# Antibody Substitutions at the Surface of a Palmitoyl-Protein Hydrolase

The target is a palmitoyl-protein hydrolase from Bilateria.

Target sequence: MLPVVIFLHGLGDTGHSWADALSSIRLPYVKYICPHAPRIPVTLNMKMVMPSWFDLMGLSPDAPEDENGIKKAAENIKAVIDHEVKNGIPANRIILAGFSQGGALSLYTALTCSHQLAGIVALSCWLPLHRTFPQAASNGVNKDIAILQCHGEMDPMIPVRFGALTAEKLKGVVNPSRIQFRTYPRMMHNSCPQEMMAVKDFIEKVLPRI

Starting antibody Fv, numbered sequentially along each chain: VH: QVQLQQSGAELVRPGTSVKISCKASGYLFALHIMGWVKQRPGHGLEWIGDILPYRSVTNYNEKFKGKATLTADTSSSTAYMQLSSLTSEDSAVYFCATAKLPNMYWGQGTTLTVSS VL: DIQMTQSSSSFSVSLGDRTTITCKASEDIDDHIAWFQQKPGNAPRLLISGASTLKTGVPSRFSGSGSGKDYTLSITSLQTEDVATYYCQQLYGPTKTFGGGTKLEIK

This is the structural model for those sequences.
């Protein structure tokens, strides 16, 4: 059975939108799964209904978070992981990855789930419900998991400082030697070739061909 | 304060294209949906489409697919609407509008006149 | 695409009267509706969001109600400055369609 990368897209997007970026770094021995977020009301856009994993009231550190929505979305992603495991893929051959809101959900899900995953790829995102850690991860099994965080230094939506604060918080949740935090000087809230190469290298290292 | 400043009035010939701009200030442009609305003289409001700028995720009214193309430049906080293959039916005032909690903010409107 | 139908294109009403404007969606939009006022030569003004949430600065004589497919905008004690065209817009689907508009005129 092929190892798996599950990639979670950002607000308003679909599972198809990252296809070009992922195809540029595709490994032929890896299966890629890009789920679609449900359509829900998003408060910061006047409750317009759009693809979103959980509600967003704002992106500032002071903004309230949709705790129930984040937990529900995490359970839905755990069900995707459970499905792959039941189909014969070892949990330690699964990477959970995402961009922006999807990256946030990837971090939360991996740190709170009962499956020992291969790694986390967290792109241009934050640790949701950060004040509940390390306690939220106390029943988790991913305290030694490899994490690649990437962030644009010119990101106007999620300042790189929030990525840095997330990296610091994660040092108290997982083995700090397993965390990579990379920044890209001219990148905004998007991707760049150097970031995608770092993601490819991480996937190769964490999911070696066997 | 949230402001949306649209480009000025356009007088153009049939069969040509035009690009209307909407420059945003006072909020996180990339995060909020920017919509475009048509209003012909004596007619109601028609939703053309919208864009979520940070990923350029667009939604179009079926009537305007092929007619309107929405883009955004997050570095300049400017949204654009291009209208192609212009006819007299495209003569209207065009508004940009953004949903920014707790309200919705509108540009001043751009008058387009398509005349032989 | 979700269609929004406003039942009348125009009303003539007396000052001080209560007036209602209705809007019907082609499918359940779960209160994801906004109401706008527009006067000639101006951009629309948001009055109500979420079917019933009155926006700051909008007079309390305006209110919204309804659910499912059927929504109303009410104006109590009509004033001269309320002479305008009123639109509903659904914010539920990816295509955020407007109703056809209802013009209020004074008798």
């Amino acid at each position: 059975m092929l190892p798996v990368v599950i990639f979670l897209h950002g607000l308003g997007d679909t599972g198809h939108s990252w296809a070009d970026a992922l195809s540029s770094i595709r490994l032929p021995y890896v299966k890629y799964i890009c789920p679609h977020a449900p359509r829900i009301p998003v408060t910061l856009n006047m409750k317009m209904v759009m693809p979103s994993w959980f509600d967003l009231m704002g992106l500032s550190p002071d903004a309230p978070e949709d705790e129930n929505g984040i937990k529900k979305a995490a359970e839905n992603i755990k069900a995707v992981i459970d499905h792959e495991v039941k189909n014969g893929i070892p949990a330690n051959r699964i990477i959970l990855a995402g961009f922006s809101q999807g990256g946030a959900l990837s971090l939360y899900t991996a740190l709170t789930c009962s499956h020992q995953l291969a790694g986390i790829v967290a792109l241009s995102c934050w640790l949701p419900l950060h004040r509940t850690f390390p306690q939220a991860a106390s029943n988790g099994v991913n305290k030694d998991i490899a994490i690649l965080q990437c962030h644009g230094e010119m990101d106007p939506m999620i300042p790189v400082r929030f990525g840095a604060l997330t990296a610091e918080k994660l040092k108290g949740v997982v083995n700090p030697s397993r965390i990579q935090f990379r920044t890209y000087p001219r990148m905004m809230h998007n991707s760049c070739p150097q970031e995608m190469m770092a993601v490819k290298d991480f996937i190769e290292k964490v999911l070696p061909r066997i | 304060q949230v402001q949306l400043q649209q480009s000025g009035a356009e007088l153009v010939r049939p069969g040509t294209s035009v690009k209307i701009s909407c420059k945003a200030s006072g909020y996180l442009f990339a995060l909020h949906i920017m919509g475009w609305v048509k209003q012909r003289p004596g007619h109601g409001l028609e939703w053309i489409g919208d864009i979520l700028p940070y990923r350029s995720v667009t939604n179009y009214n079926e009537k305007f697919k092929g007619k309107a193309t929405l883009t955004a430049d997050t570095s300049s906080s400017t949204a654009y609407m291009q209208l192609s293959s212009l006819t007299s039916e495209d003569s209207a005032v065009y508004f940009c509008a953004t949903a920014k909690l707790p309200n919705m903010y509108w540009g001043q409107g751009t008058t387009l006149t398509v005349s032989s | 695409d979700i269609q929004m139908t406003q039942s009348s294109s125009s009303f003539s009403v007396s000052l001080g009267d209560r007036t209602t404007i209705t809007c019907k969606a082609s499918e359940d939009i779960d209160d994801h509706i906004a109401w706008f006022q527009q006067k000639p030569g101006n951009a629309p003004r948001l009055l109500i969001s979420g079917a019933s949430t009155l926006k700051t600065g909008v007079p309390s004589r305006f209110s919204g109600s309804g659910s499912g497919k059927d929504y109303t905008l009410s104006i109590t004690s009509l004033q001269t400055e309320d002479v305008a065209t009123y639109y509903c817009q659904q914010l539920y689907g990816p295509t955020k369609t407007f109703g056809g508009g209802t013009k209020l005129e004074i008798k």

All structures and outcomes described here are computed, and none is measured.

## Trial 1: Heavy Arg55 to Tyr and heavy Pro102 to Gly

Introducing heavy Arg55 to Tyr and Pro102 to Gly sharply lowers predicted affinity. In CDR-H2, Arg55 forms a salt bridge with target Asp13 and rests against Trp18. Tyrosine gives up both, lying against target Gly10, Leu11, Asp13 and Phe99, while heavy Tyr54 loses its hold on Leu11. In CDR-H3, position 102 only grazes target Met46 either way, but heavy Leu101 gains backbone hydrogen bonds to target Leu44 and Met46. The starting sequence remains the working design.

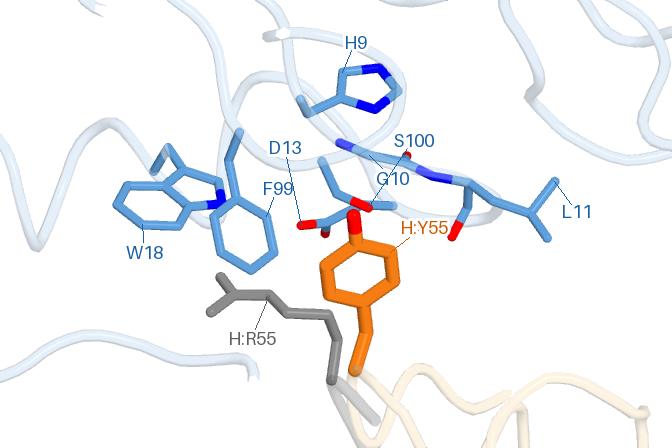
Heavy Arg55 to Tyr, with the old side chain gray, the new one orange, and target residues including Leu11, Asp13, Trp18 and Phe99 blue. Dashes in these pictures mark polar contacts in a single prediction; some don't hold up in repeat predictions, and the text doesn't count them.

## Trial 2: Light Gly93 to Ser

For light Gly93 to Ser, the predicted outcome is a large loss of affinity. This CDR-L3 glycine brushes target Arg39, whereas serine makes no lasting contact. Hydrogen bonds disappear between light Tyr92 and target Arg39, heavy Leu31 and target Asn45, and heavy His32 and target Leu44. Glycine, which is retained, may permit a loop shape that seats both chains.

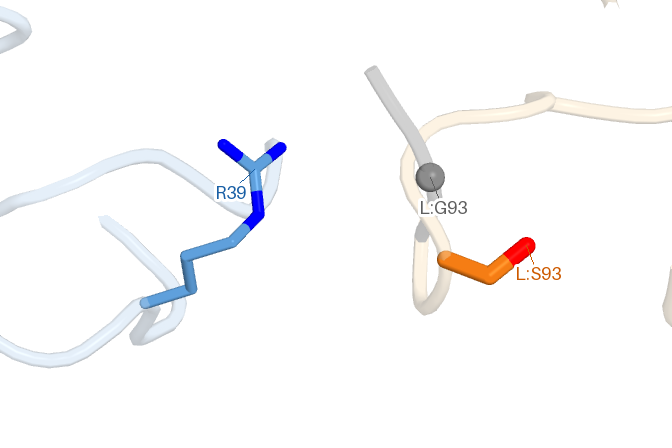
Light Gly93 to Ser, with target Arg39.

## Trial 3: Heavy Arg55 to Tyr

With heavy Arg55 to Tyr alone, predicted affinity is far lower than that of the working design. The variant cannot be placed reliably on the target, so its contacts are unknown. A neutral ring cannot reproduce the salt bridge to target Asp13, and this substitution could by itself account for the result of Trial 1. Arg55 stays.

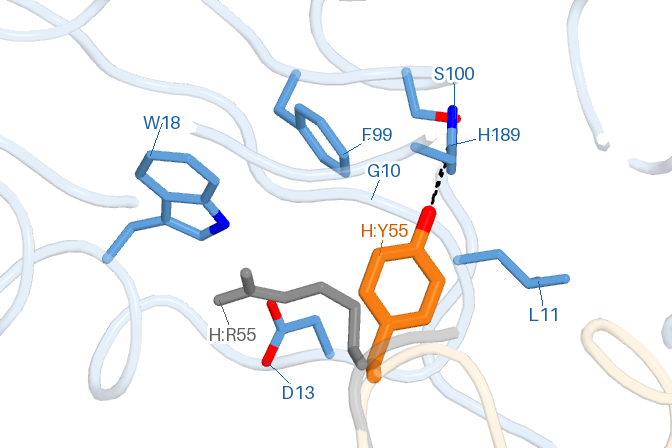
Heavy Arg55 to Tyr, with target Leu11, Asp13, Trp18 and Phe99.

## Trial 4: Heavy Ala30 to Gly

Under heavy Ala30 to Gly, the interface is predicted to become stronger. This CDR-H1 position loses most of its contact with target Met157, and heavy Leu31 leaves target Leu44. However, heavy Leu52 now meets target Gly12, and heavy Arg55 packs against Asp13. Removing the methyl group may let the loops settle more comfortably. Gly30 enters the working design.

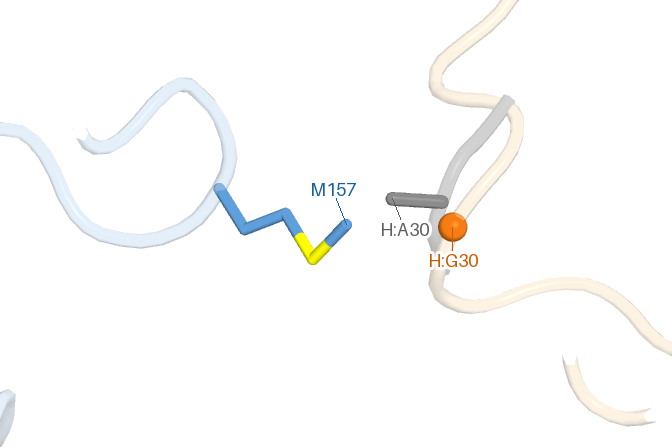
Heavy Ala30 to Gly, with target Met157.

## Trial 5: Heavy Gly30 to Tyr

Relative to the working design, heavy Gly30 to Tyr gives a much poorer predicted binder. The ring lies against target Met157 and Met188, and heavy Leu31 regains target Leu44. Added contact thus brings no benefit, suggesting that this position needs a small residue or glycine's backbone freedom. Gly30 is kept.

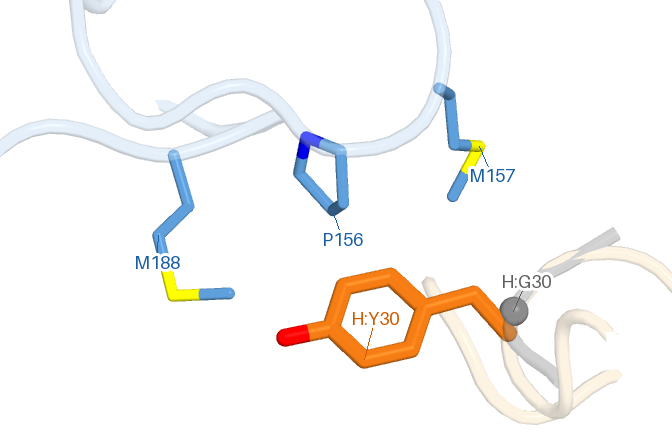
Heavy Gly30 to Tyr, with target Pro156, Met157 and Met188.

## Trial 6: Heavy Leu52 to Ile

Introducing heavy Leu52 to Ile leaves predicted affinity about the same. Leucine at this CDR-H2 position touches target Leu11 and Gly12, while isoleucine reaches only Gly12. Heavy Leu31 picks up target Leu11, perhaps compensating, and light Leu46 loses target Met46. The working design keeps Leu52.

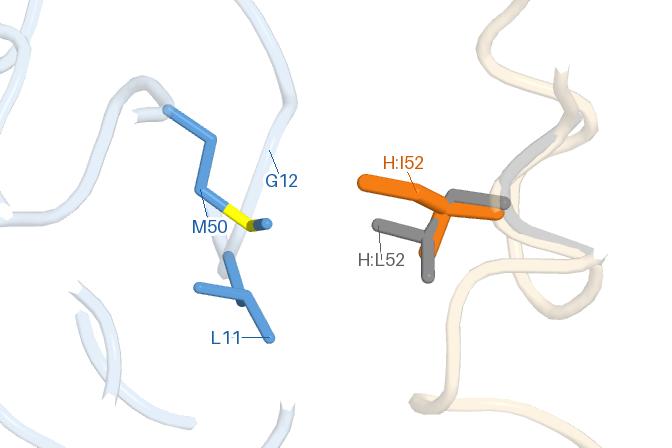
Heavy Leu52 to Ile, with target Leu11, Gly12 and Met50.

## Trial 7: Heavy Ala99 to Ile and heavy Pro102 to Asp

For heavy Ala99 to Ile with Pro102 to Asp, the prediction is little change in affinity. Ala99 touches target Met46, and isoleucine extends the contact to Asn45 and Met48. Asp102 only skims Met46, but heavy Leu101 again forms backbone hydrogen bonds with target Leu44 and Met46. Light Leu91 loses its backbone bond to target Val49, possibly offsetting these additions. Neither substitution is carried forward.

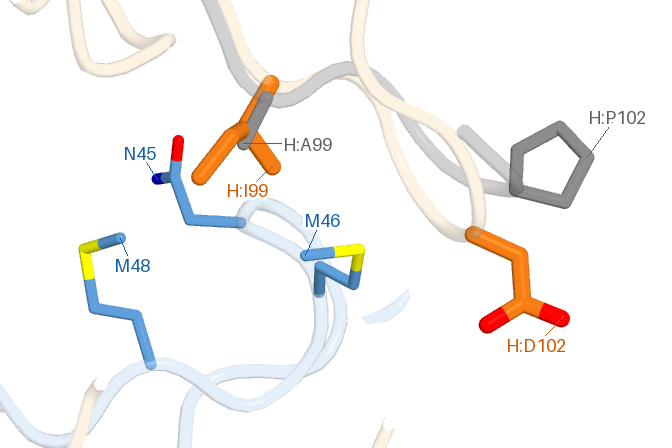
Heavy Ala99 to Ile and Pro102 to Asp, with target Asn45, Met46 and Met48.

## Trial 8: Heavy Leu52 to Phe

The heavy Leu52 to Phe variant has far lower predicted affinity than the working design. Phenylalanine keeps target Leu11 and Gly12 and adds Met50, but its neighbours lose contacts. Heavy Tyr54 no longer hydrogen-bonds to the target Leu11 backbone, heavy Arg55 leaves Trp18, and heavy Val57 leaves Gly12. The ring probably crowds CDR-H2, and Leu52 stays.

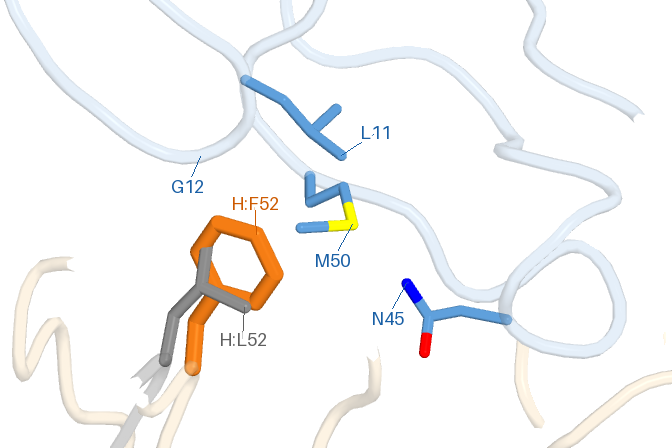
Heavy Leu52 to Phe, with target Leu11, Gly12, Asn45 and Met50.

## Trial 9: Heavy Gly30 to Arg and light Pro94 to Arg

Under heavy Gly30 to Arg and light Pro94 to Arg, the modelled interface becomes much weaker. Heavy Arg30 lies against target Pro156 and Met157, restoring bulk where tyrosine fared badly. Light Pro94 only grazes target Arg39, but its replacement puts a positive charge nearby, and light Lys96 also comes close. Either crowding or repulsion could be responsible, and both substitutions are dropped.

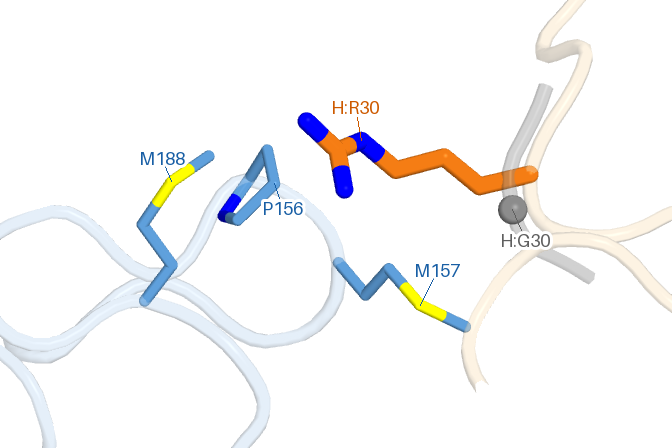
Heavy Gly30 to Arg, with target Pro156, Met157 and Met188.

## Trial 10: Heavy Val57 to Ile

Relative to the working design, heavy Val57 to Ile makes a better predicted binder. Both side chains rest on target Gly12 and Asp13, and a few nearby contacts lapse, including that of heavy Leu52 with Gly12. The contacts do not explain the gain, although the extra carbon may cover this patch more snugly. Ile57 joins the working design.

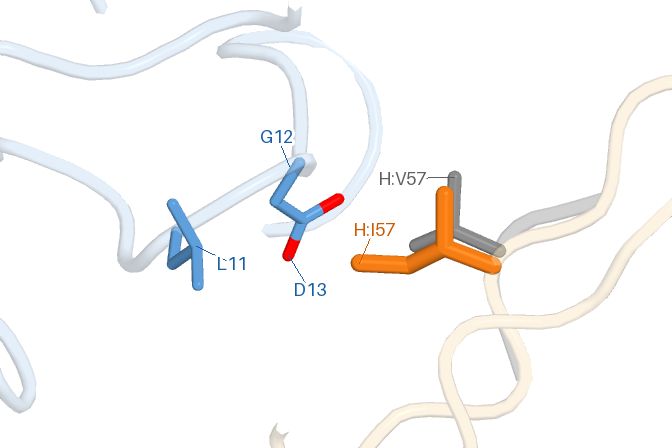
Heavy Val57 to Ile, with target Leu11, Gly12 and Asp13.

## Trial 11: Heavy Arg55 to Ser

Introducing heavy Arg55 to Ser lowers predicted affinity. Short and uncharged, serine keeps neither the salt bridge to target Asp13 nor the packing against Trp18, and heavy Ile57 slips off Gly12. Since both a small and an aromatic replacement fall short, arginine's charge and reach probably matter. Arg55 is retained.

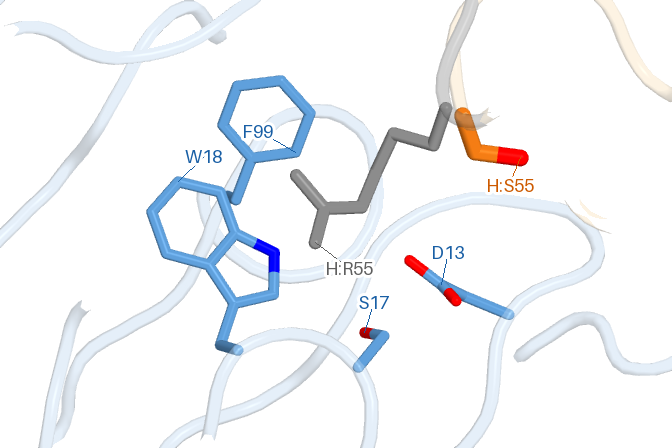
Heavy Arg55 to Ser, with target Asp13, Ser17, Trp18 and Phe99.

## Trial 12: Heavy Tyr54 to Ile

For heavy Tyr54 to Ile, a large loss of affinity is predicted. Tyrosine hydrogen-bonds to the backbone of target Leu11 and packs against Leu11, Phe99 and His189. Isoleucine touches only target Met157 and His189. Hydrophobicity alone appears insufficient in a site suited to a long ring with a polar tip, and Tyr54 remains.

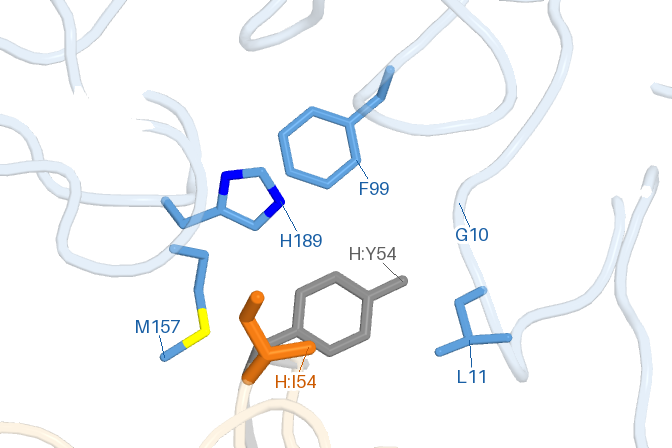
Heavy Tyr54 to Ile, with target Leu11, Phe99, Met157 and His189.

## Trial 13: Heavy Leu52 to Phe

With Ile57 now present, heavy Leu52 to Phe again gives far lower predicted affinity than the working design. Leucine touches only target Leu11, while the ring also reaches Gly12 and Met50. Heavy Tyr54 loses its packing on Leu11, and heavy Arg55 once more leaves Trp18. The repeated disturbance supports a size limit at this position, so Leu52 is kept.

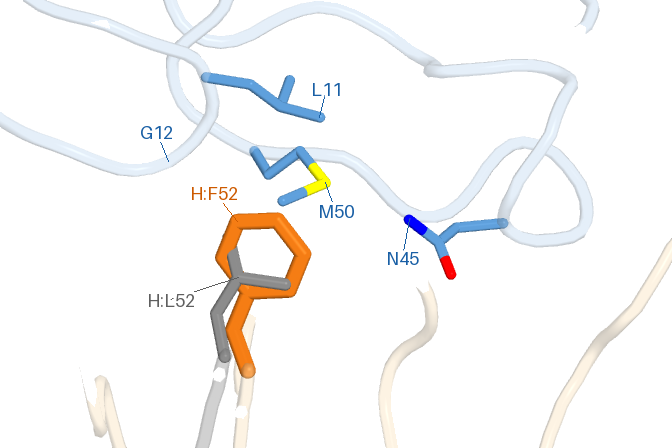
Heavy Leu52 to Phe, with target Leu11, Gly12, Asn45 and Met50.

## Trial 14: Heavy Leu101 to Tyr and heavy Pro102 to Asp

Under heavy Leu101 to Tyr and Pro102 to Asp, the interface is expected to become stronger. Leu101 touches only target Thr43. Tyrosine also covers Leu44 and Gly58, and its backbone hydrogen-bonds to Leu44 and Met46. Asp102, like proline, only grazes target Met46.

The same backbone bonds appear in Trials 1 and 7, suggesting that removing proline lets CDR-H3 align with the target loop. Neither substitution is tested alone, so the credit belongs to the pair, and both enter the working design.

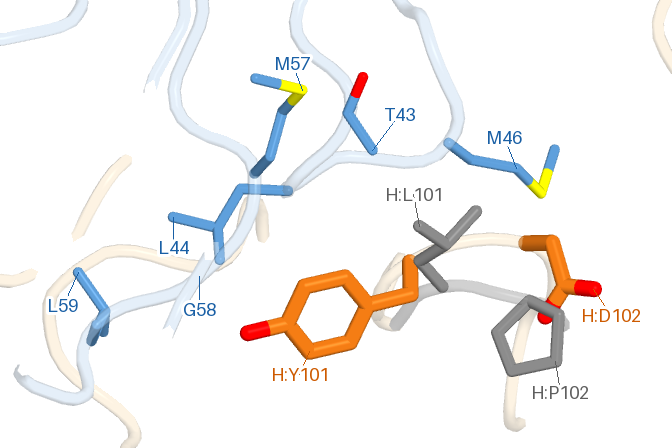
Heavy Leu101 to Tyr and Pro102 to Asp, with target Thr43, Leu44, Met46 and Gly58.

## Trial 15: Heavy Leu28 to Val and heavy Asn103 to Gln

Relative to the working design, heavy Leu28 to Val with Asn103 to Gln gives a roughly equivalent predicted binder. Valine keeps leucine's contact with target Met157 and adds Leu59, while either amide at 103 only brushes Met46. Heavy Leu31 loses target Leu11, and heavy Ala99 loses Met48. These conservative changes seem tolerated together, but neither is adopted.

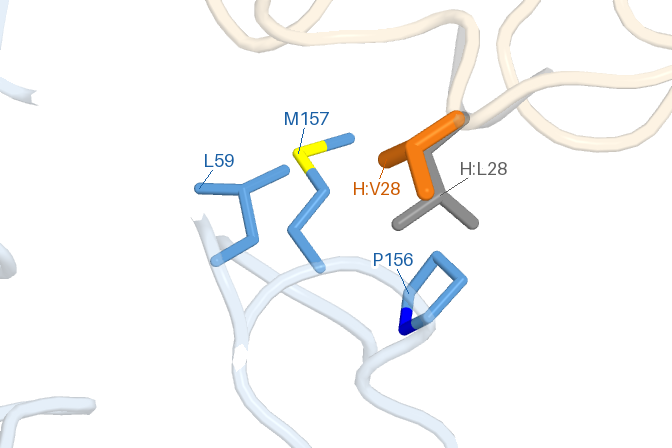
Heavy Leu28 to Val, with target Leu59, Pro156 and Met157.

## Trial 16: Heavy Tyr101 to Asn

Introducing heavy Tyr101 to Asn roughly preserves predicted affinity. Asparagine gives up the packing against target Thr43, Leu44 and Gly58 but retains the backbone hydrogen bonds to Leu44 and Met46. The backbone pairing therefore seems to matter more than the ring. The working design keeps Tyr101.

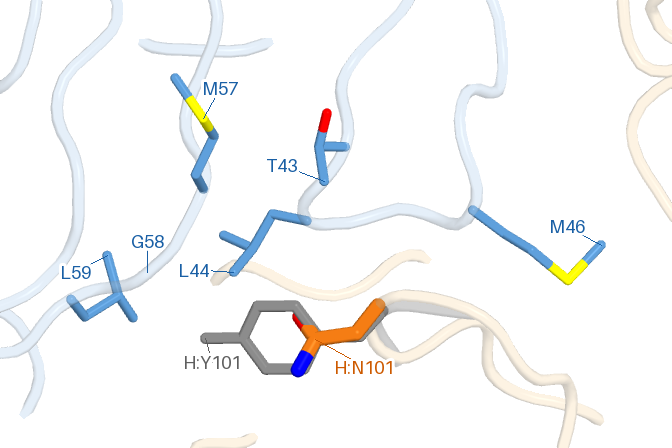
Heavy Tyr101 to Asn, with target Thr43, Leu44, Met46 and Gly58.

## The final design

The best design is that of Trial 14, carrying heavy Ala30 to Gly, Val57 to Ile, Leu101 to Tyr and Pro102 to Asp. It is predicted to bind far better than the starting antibody, and its interface is modelled with confidence.

Final sequence: VH: QVQLQQSGAELVRPGTSVKISCKASGYLFGLHIMGWVKQRPGHGLEWIGDILPYRSITNYNEKFKGKATLTADTSSSTAYMQLSSLTSEDSAVYFCATAKYDNMYWGQGTTLTVSS VL: DIQMTQSSSSFSVSLGDRTTITCKASEDIDDHIAWFQQKPGNAPRLLISGASTLKTGVPSRFSGSGSGKDYTLSITSLQTEDVATYYCQQLYGPTKTFGGGTKLEIK

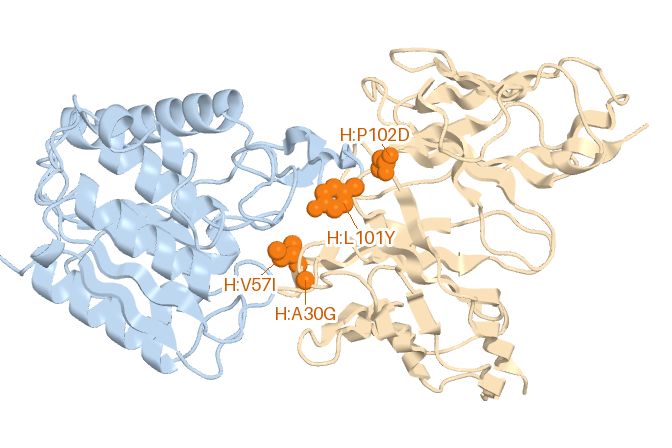
The whole final complex, with the target pale blue, the binder pale orange, and side chains that differ from the start as orange spheres.

## What the target wants from a binder

Around target Leu11 to Trp18, the predictions favor a closely fitted CDR-H2. Heavy Arg55 supplies a long, positive side chain for Asp13, and heavy Tyr54 supplies a ring and a hydrogen bond at Leu11. Leucine or isoleucine suits heavy 52, and isoleucine is preferred to valine at heavy 57.

Along target Leu44 to Val49, the modelled interface relies on hydrogen bonds involving backbone atoms, made by heavy 31 to 33, heavy 101, and light 32 and 91. With aspartate replacing proline at heavy 102, either tyrosine or asparagine serves at heavy 101.

The predictions also favor glycine at heavy 30 and light 93. They argue against bulk at heavy 30, phenylalanine at heavy 52, and replacing heavy Tyr54 or Arg55, and less certainly against added positive charge near target Arg39.